# Reviewing a minibinder against UDP-2,3-diacylglucosamine diphosphatase

The target is bacterial UDP-2,3-diacylglucosamine diphosphatase, an enzyme of lipid A biosynthesis. The site is a mostly helical surface where aromatic and aliphatic side chains lie among lysines and other polar residues.

Target sequence: MLPVNSKKTYFISDIHLGLPNRKKSLERELKLVKFLDEIKNDAETIYFVGDIFDFWWEYKSVVPRGFVRFLGKIAQLTDAGIKIIFFTGNHDVWMKDYLAEELGVTILTKELKTEIYKKKFYIAHGDGLGPGDNSYKFLKKIFTNKFLQWCFTRLHPNFAFWLARKWSYNRRKKETHYDFKGTDKELLVLHSEDLLKNDYFDYLIYGHRHFPLIIDIGKSSKHINLGDWLVNYTYGIFDGKDFVLETYKNDAPETFITDLSVVKKIKFF

The binder has 74 residues and meets this surface mainly through helices 1 and 3.

Starting binder sequence: QSLTARLVQAAIQAAFAPFFLSGDDDEAIEELKKLLDRILKELRELGDKRAVKFLERFRKVFMELYEEMKREAQ

Computed backbone of the complex, before any changes:
């Protein structure tokens, strides 16, 4: 049965609220809120595919400041019946219960294999996936160990967030290196190819790389990277039949990559 | 607060800071091991058995995860 003028599913990733500074982050937060207002009437489900915040760590009695407009918009949308899913990424892996309880979102810490209007989706942020990247896999083990989480929580919050901001800055410098982008791209595509050996998916959707990409893979599948909301302002839309990438109000939009051979020409910050 | 609490806090900071500032550096791990050994020695001289046990557990968990990562790399 075909959907009858049905609502759409939206996909967004790698917003990194908090970057690069408070003023610029607020500008991006407001742009995101405006976008969410524009899609609210036709959105059935919105997937945030990781790294929503540049750093998120919640304490028993306190949460980070600085995101009130976004958080309020999300609560408004869930109160209106829109289903919203937050995947954790490598920068906000410590989303516990606050966002689910106060915003009404579903938080996923692992990949999702799901069916939307009879199409099969694989959805994951993409951090630590694929062969190789073992140094990040170590950090992920630390970030997910409950004893070490408790230890990290003992640090004064201002110091912990200062560390996280430095870490984020240093990683962004490394990720603009040409060889790193090529290696990272290969890892996610390799992961998609490996998944297709044992299962079928119509769409394999990732964040993490910040580079908008949609390519054919396997016999009838598509590999997608959602880009980011730092420079690209790209998002995915599934209308029940087709999946497309779009750009939201970007004065200098990147051309979507449909062939891996051109990726190495693009610099990130 | 107490000298013990400050030493334990310093050890935790010393373990986490290198991974956030410079990443996964084998030299940083060796420096951490030396620092933890020195702090453990001081805690034992102070006679704080709880702090020693806690920091020994912290060291064990942290180093086991690092060694697990190394095995998975090769």
């Amino acid at each position: 049965m075909l959907p009858v003028n049905s609502k759409k599913t939206y996909f967004i990733s790698d917003i990194h609220l908090g970057l690069p500074n408070r003023k610029k982050s607020l500008e991006r937060e407001l742009k995101l809120v405006k976008f969410l207002d524009e899609i609210k009437n036709d959105a059935e489900t919105i997937y945030f595919v990781g790294d929503i915040f540049d750093f998120w760590w919640e304490y028993k009695s306190v949460v980070p400041r600085g995101f009130v407009r976004f958080l309020g918009k999300i609560a408004q949308l869930t109160d209106a019946g829109i289903k919203i899913i937050f995947f954790t990424g490598n920068h906000d892996v410590w989303m516990k219960d606050y966002l689910a309880e106060e915003l009404g979102v579903t938080i996923l810490t692992k990949e999702l294999k799901t069916e939307i209007y009879k199409k099969k989706f694989y959805i994951a942020h993409g951090d630590g996936l694929g062969p190789g990247d073992n140094s990040y896999k170590f950090l992920k083990k630390i970030f997910t160990n409950k004893f070490l989480q408790w230890c990290f929580t003992r640090l004064h919050p201002n110091f912990a967030f200062w560390l996280a901001r430095k870490w984020s800055y240093n990683r962004r410098k490394k990720e603009t290196h040409y060889d790193f982008k090529g290696t990272d791209k290969e890892l996610l595509v390799l992961h998609s190819e490996d998944l297709l050996k044992n299962d079928y998916f119509d769409y394999l959707i990732y964040g993490h790389r910040h580079f908008p990409l949609i390519i054919d893979i396997g016999k009838s599948s598509k590999h997608i990277n959602l880009g980011d909301w730092l420079v690209n302002y790209t998002y995915g839309i599934f209308d029940g039949k087709d999946f497309v990438l779009e750009t939201y109000k970007n004065d200098a939009p990147e051309t979507f990559i449909t062939d891996l051979s051109v990726v190495k020409k693009i610099k990130f910050f | 607060q107490s000298l013990t609490a400050r030493l334990v806090q310093a050890a935790i900071q010393a373990a986490f800071a290198p991974f956030f500032l410079s990443g996964d550096d084998d030299e940083a791990i060796e420096e951490l091991k030396k620092l933890l050994d020195r702090i453990l020695k001081e805690l034992r001289e102070l006679g704080d058995k709880r702090a020693v046990k806690f920091l020994e557990r912290f060291r064990k968990v942290f180093m086991e995860l690092y060694e697990e990562m190394k095995r998975e790399a090769q």

Every structure and outcome here is a computed prediction, not a laboratory measurement. Each mutant is compared with the running best, initially the starting binder.

## Aromatic side chains on helices 1 and 3

With Gln9→Tyr in binder helix 1, the predicted interaction is undisturbed. Glutamine only grazes target Arg154, Leu155 and His156, whereas tyrosine rests on Leu155 and hydrogen-bonds to the backbone of His156. The added contacts bring no evident advantage, and Gln9 stays.

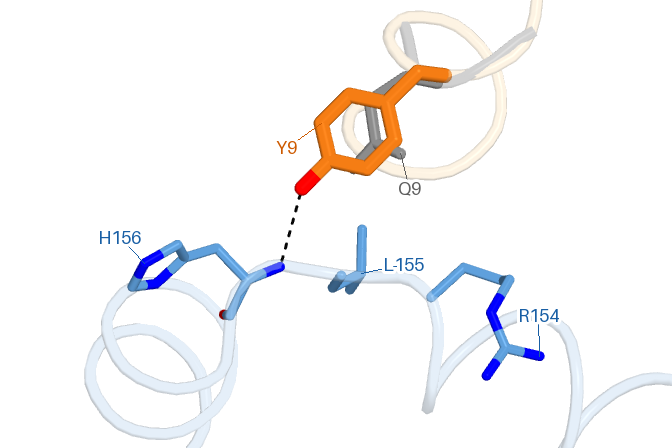
Gln9→Tyr beside target Arg154, Leu155 and His156, with the old side chain gray, the new one orange and target residues blue. These views use one predicted model apiece and draw its polar contacts as dashes; the text follows the consensus of the predictions, so the two can differ.

Engineered into the running best, Phe58→Trp in helix 3 is predicted to loosen binding. Phenylalanine sits against target Phe147, Leu148 and Cys151, while the tryptophan cannot be placed reliably. Its larger ring may not fit this hydrophobic patch, and Phe58 is kept.

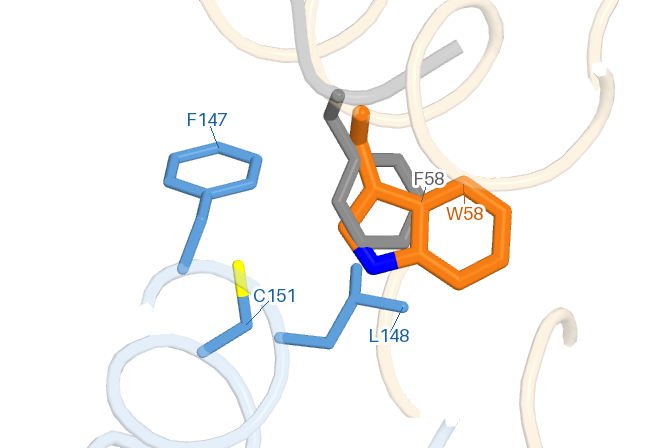
Phe58→Trp with target Phe147, Leu148 and Cys151.

All told, the Phe20→Tyr mutant is expected to bind about as well as the running best. Either ring reaches from helix 1 to target Phe143, Phe152, Leu163, Ala164 and Trp167, suggesting that this pocket tolerates a hydroxyl. Contacts appear elsewhere, including a hydrogen bond from binder Asp25 to target Ser135, but without apparent benefit. Phe20 remains.

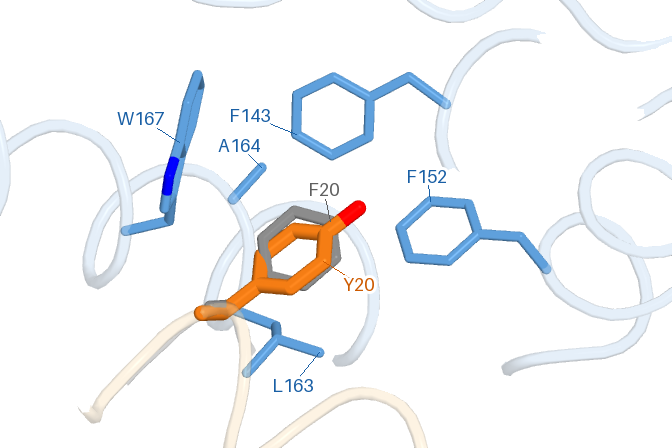
Phe20→Tyr among target Phe143, Phe152, Leu163, Ala164 and Trp167.

In a word, the prediction for Ile12→Leu in helix 1 is better. Isoleucine touches target Cys151 and Leu155; leucine lies against Arg154 instead, and binder Asp25 and Ile29 gain contact with target Phe138. Moving the side chain's branch away from the backbone may help the binder settle, and leucine also favors helices. This mutant becomes the running best.

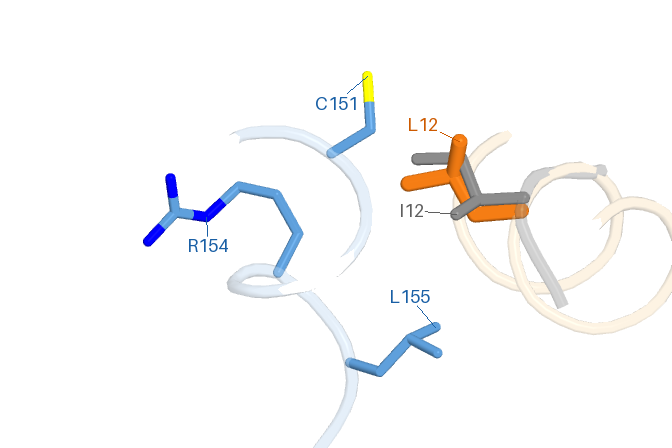
Ile12→Leu with target Cys151, Arg154 and Leu155.

## Around target Phe138 and Lys141

The Glu72→Lys mutant's modelled engagement with the target fades sharply. Glutamate on helix 3 forms a salt bridge with target Lys141, whereas lysine merely brushes Asn134. Binder Asp25 and Ile29 also lose target Phe138, and binder Phe62 loses target Ile142. Exchanging an attractive charge pair for like charges probably explains much of the decline, and Glu72 is retained.

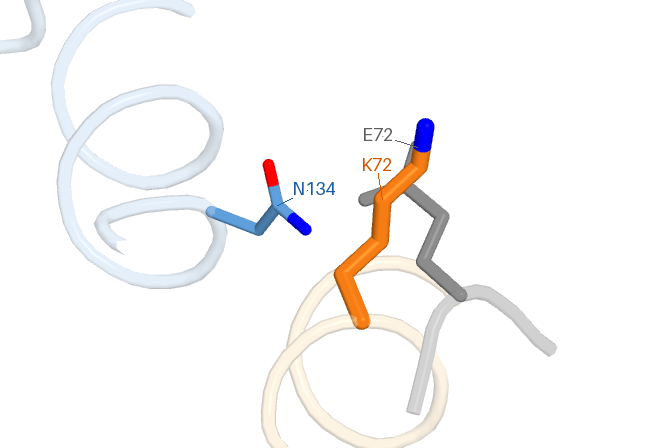
Glu72→Lys near target Asn134, with the old binder laid onto the new pose.

Due to Phe19→Ala in helix 1, the predicted interaction is reinforced. Both side chains touch target Phe138, but the surroundings shift: binder Asp24 gains a hydrogen bond to target Asn134, and binder Met69 reaches target Lys137. Meanwhile, binder Asp25 and Ile29 leave Phe138, and binder Phe62 leaves target Leu148. Removing the ring may let the binder seat more comfortably against this target helix. Ala19 is carried forward with Leu12.

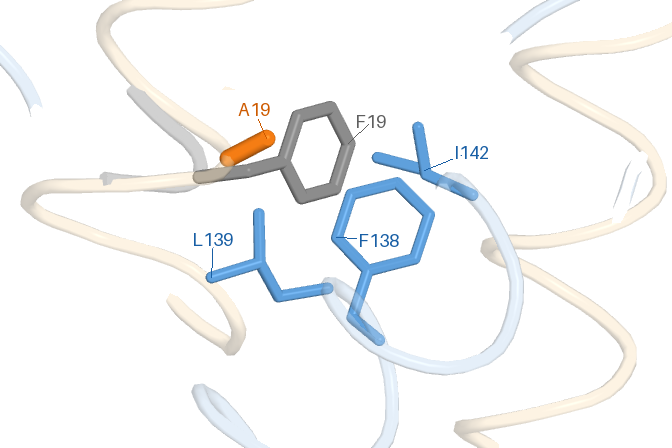
Phe19→Ala with target Phe138, Leu139 and Ile142.

Introduced into the running best, Tyr66→Leu in helix 3 is predicted to loosen binding greatly. Leucine still meets target Phe138, but perhaps cannot supply the broad, flat surface of an aromatic ring. Although some contacts form elsewhere, binder Phe16 loses target Ile142, binder Phe20 loses target Leu139, and the hydrogen bond from binder Asp24 to target Asn134 disappears. Tyr66 stays.

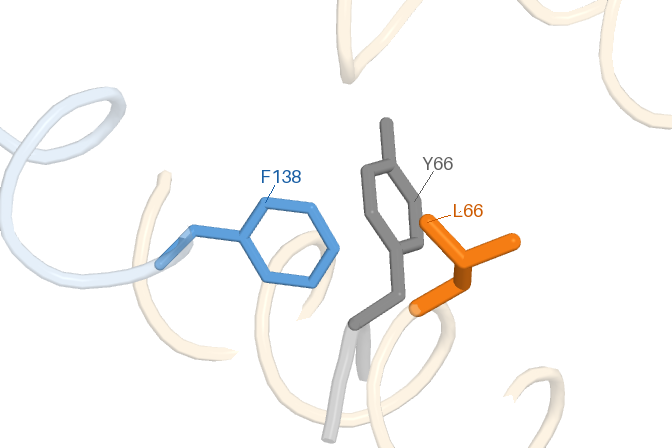
Tyr66→Leu beside target Phe138.

Overall, the Phe62→Ser mutant is computed to bind far more weakly. Phenylalanine on helix 3 covers target Phe138 and Ile142, while the serine's placement is too uncertain to assign contacts. A small polar side chain presumably leaves this hydrophobic surface poorly covered. The replacement is dropped.

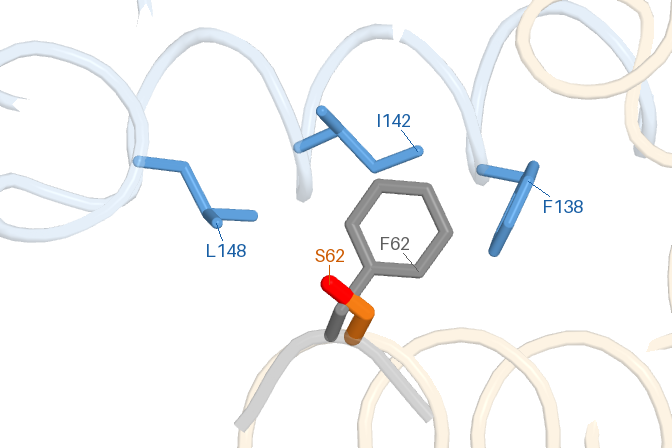
Phe62→Ser with target Phe138, Ile142 and Leu148.

Summed up briefly, the prediction for Leu65→Tyr in helix 3 is much worse. Leucine contacts target Lys141 and Asn145. Tyrosine keeps both, adds Phe138, Ile142 and Leu148, and hydrogen-bonds to Asn145, but binder Asp24 and Met69 lose their hold on target Asn134. The bulky ring may disturb the neighboring fit, though the contacts alone do not explain so large a decline. Leu65 is kept.

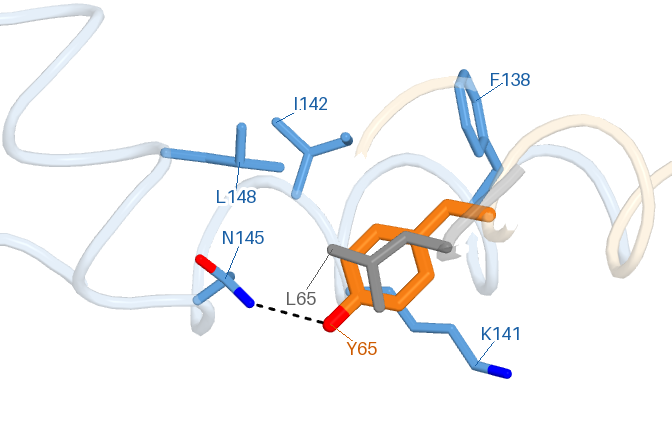
Leu65→Tyr among target Phe138, Lys141, Ile142, Asn145 and Leu148.

The Pro18→Phe mutant's engagement with the target is predicted to intensify. Proline makes no consistent target contact, whereas phenylalanine joins the residues around target Phe138. Binder Leu12 also picks up target Arg154 again, a contact that comes and goes between models. The gain could reflect aromatic packing, relief of proline's strain on helix 1, or both. Phe18 joins Leu12 and Ala19 in the running best.

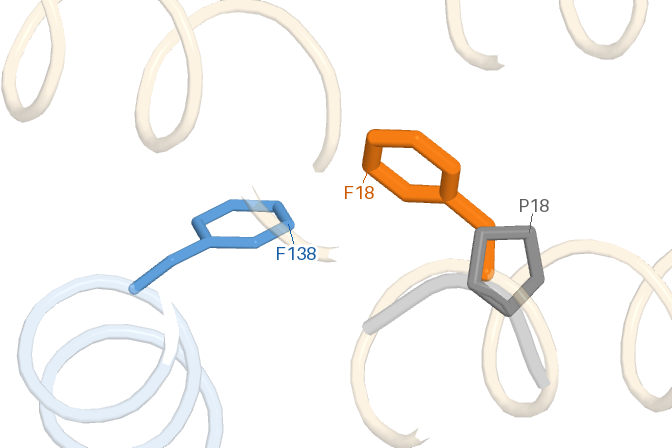
Pro18→Phe beside target Phe138.

## Along the face of helix 3

With Tyr66→Trp, the computed interaction is essentially unchanged. Tryptophan lies against target Phe138 just as tyrosine does. Since leucine also touches that residue yet fares far worse, the position seems to need a large aromatic side chain. Tyr66 remains in place.

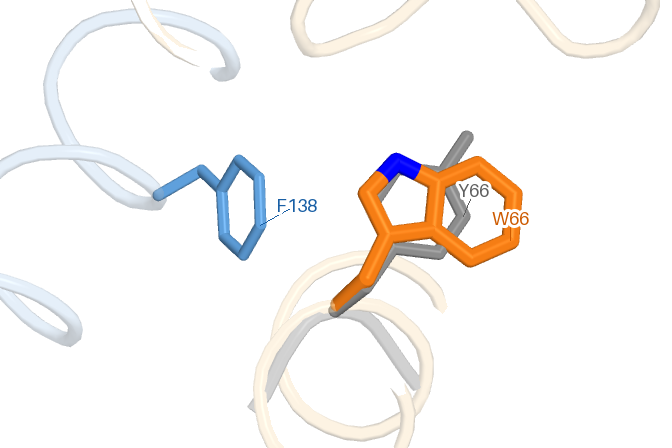
Tyr66→Trp beside target Phe138.

Built into the running best, Arg57→Ala is expected to preserve binding. Both residues contact target Phe147, which suggests that arginine's length and charge add little here. The replacement is not carried forward.

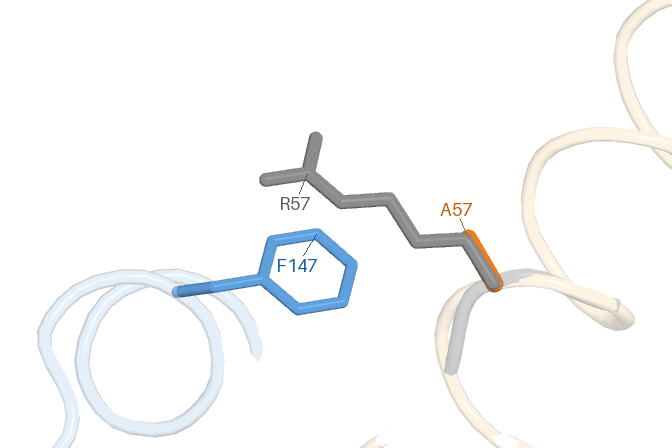
Arg57→Ala beside target Phe147.

On balance, the Glu68→Asp mutant is predicted to bind much as before. Glutamate lies along target Lys141 and forms a salt bridge with it, while the shorter aspartate scarcely reaches it. That bridge appears dispensable, perhaps because binder Glu72 still pairs with the same lysine and aspartate keeps a negative charge nearby. Glu68 stays.

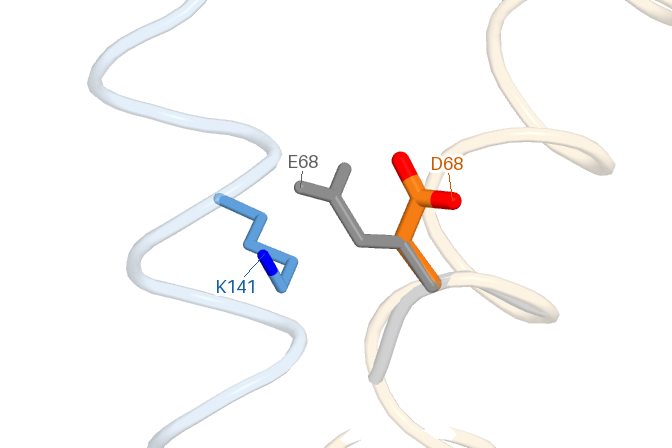
Glu68→Asp with target Lys141.

If one word sums up the prediction for Met69→Glu, it is neutral. Methionine spans target Asn134, Lys137, Phe138 and Lys141, and glutamate retains all but Asn134. Binder Asp24 also lets go of Asn134, and binder Leu12 of target Arg154. A negative charge near the target's lysines may offset these losses, although no new salt bridge appears. Met69 is retained.

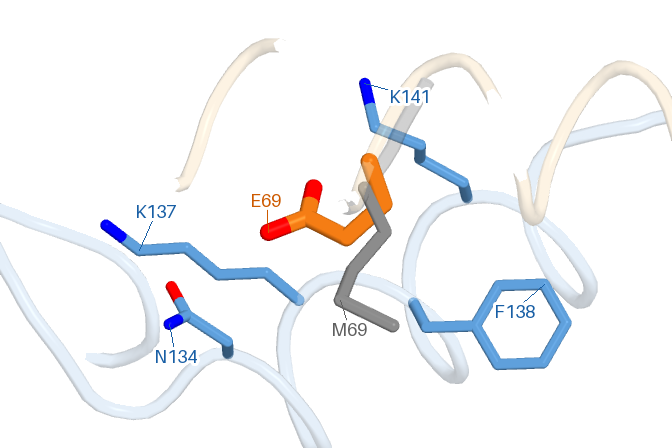
Met69→Glu with target Asn134, Lys137, Phe138 and Lys141.

The Leu65→Gln mutant's modelled engagement with the target remains steady. Contacts move from target Lys141 and Asn145 to Phe138 and Ile142. Given the poor showing of tyrosine, tolerance of flexible, polar glutamine suggests that size matters more here than hydrophobicity. The running best keeps Leu65.

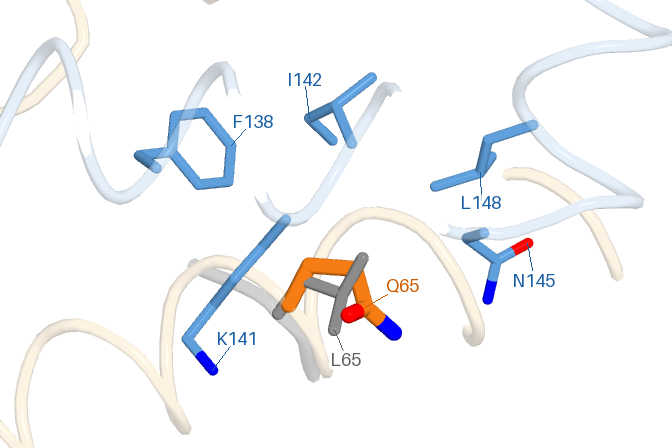
Leu65→Gln among target Phe138, Lys141, Ile142, Asn145 and Leu148.

## The interface as a whole

The best design overall combines Ile12→Leu, Pro18→Phe and Phe19→Ala. It is predicted to bind far better than the starting binder, and its interface is modelled with confidence.

Final binder sequence: QSLTARLVQAALQAAFAFAFLSGDDDEAIEELKKLLDRILKELRELGDKRAVKFLERFRKVFMELYEEMKREAQ

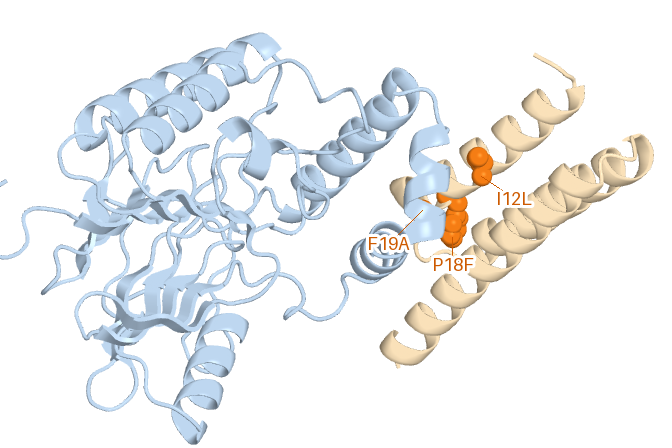
The final complex, with the target pale blue, the binder pale orange and the side chains of Leu12, Phe18 and Ala19 as orange spheres.

The predictions favor a broad hydrophobic face with polar contacts at its edge. On helix 1, binder Phe16 and Phe20 occupy the region around target Phe143 and Phe152, with tyrosine acceptable at 20 and leucine preferred to isoleucine at 12. On helix 3, binder Phe54, Phe58 and Val61 cover the patch around target Phe147. The roles of positions 16, 54 and 61 rest on modelled contacts alone.

Around target Phe138, the favored arrangement has aromatic rings at binder positions 18, 62 and 66, a small side chain at 19 and a medium-sized one nearby at 65. Target Lys141 is best served by keeping glutamate at binder position 72, while positions 9, 57, 68 and 69 tolerate the replacements tried.

The predictions argue against reversing the charge at 72, removing the ring at 62 or 66, and adding bulk at 58 or 65. They appear to reward the placement of each ring more than extra contact for its own sake.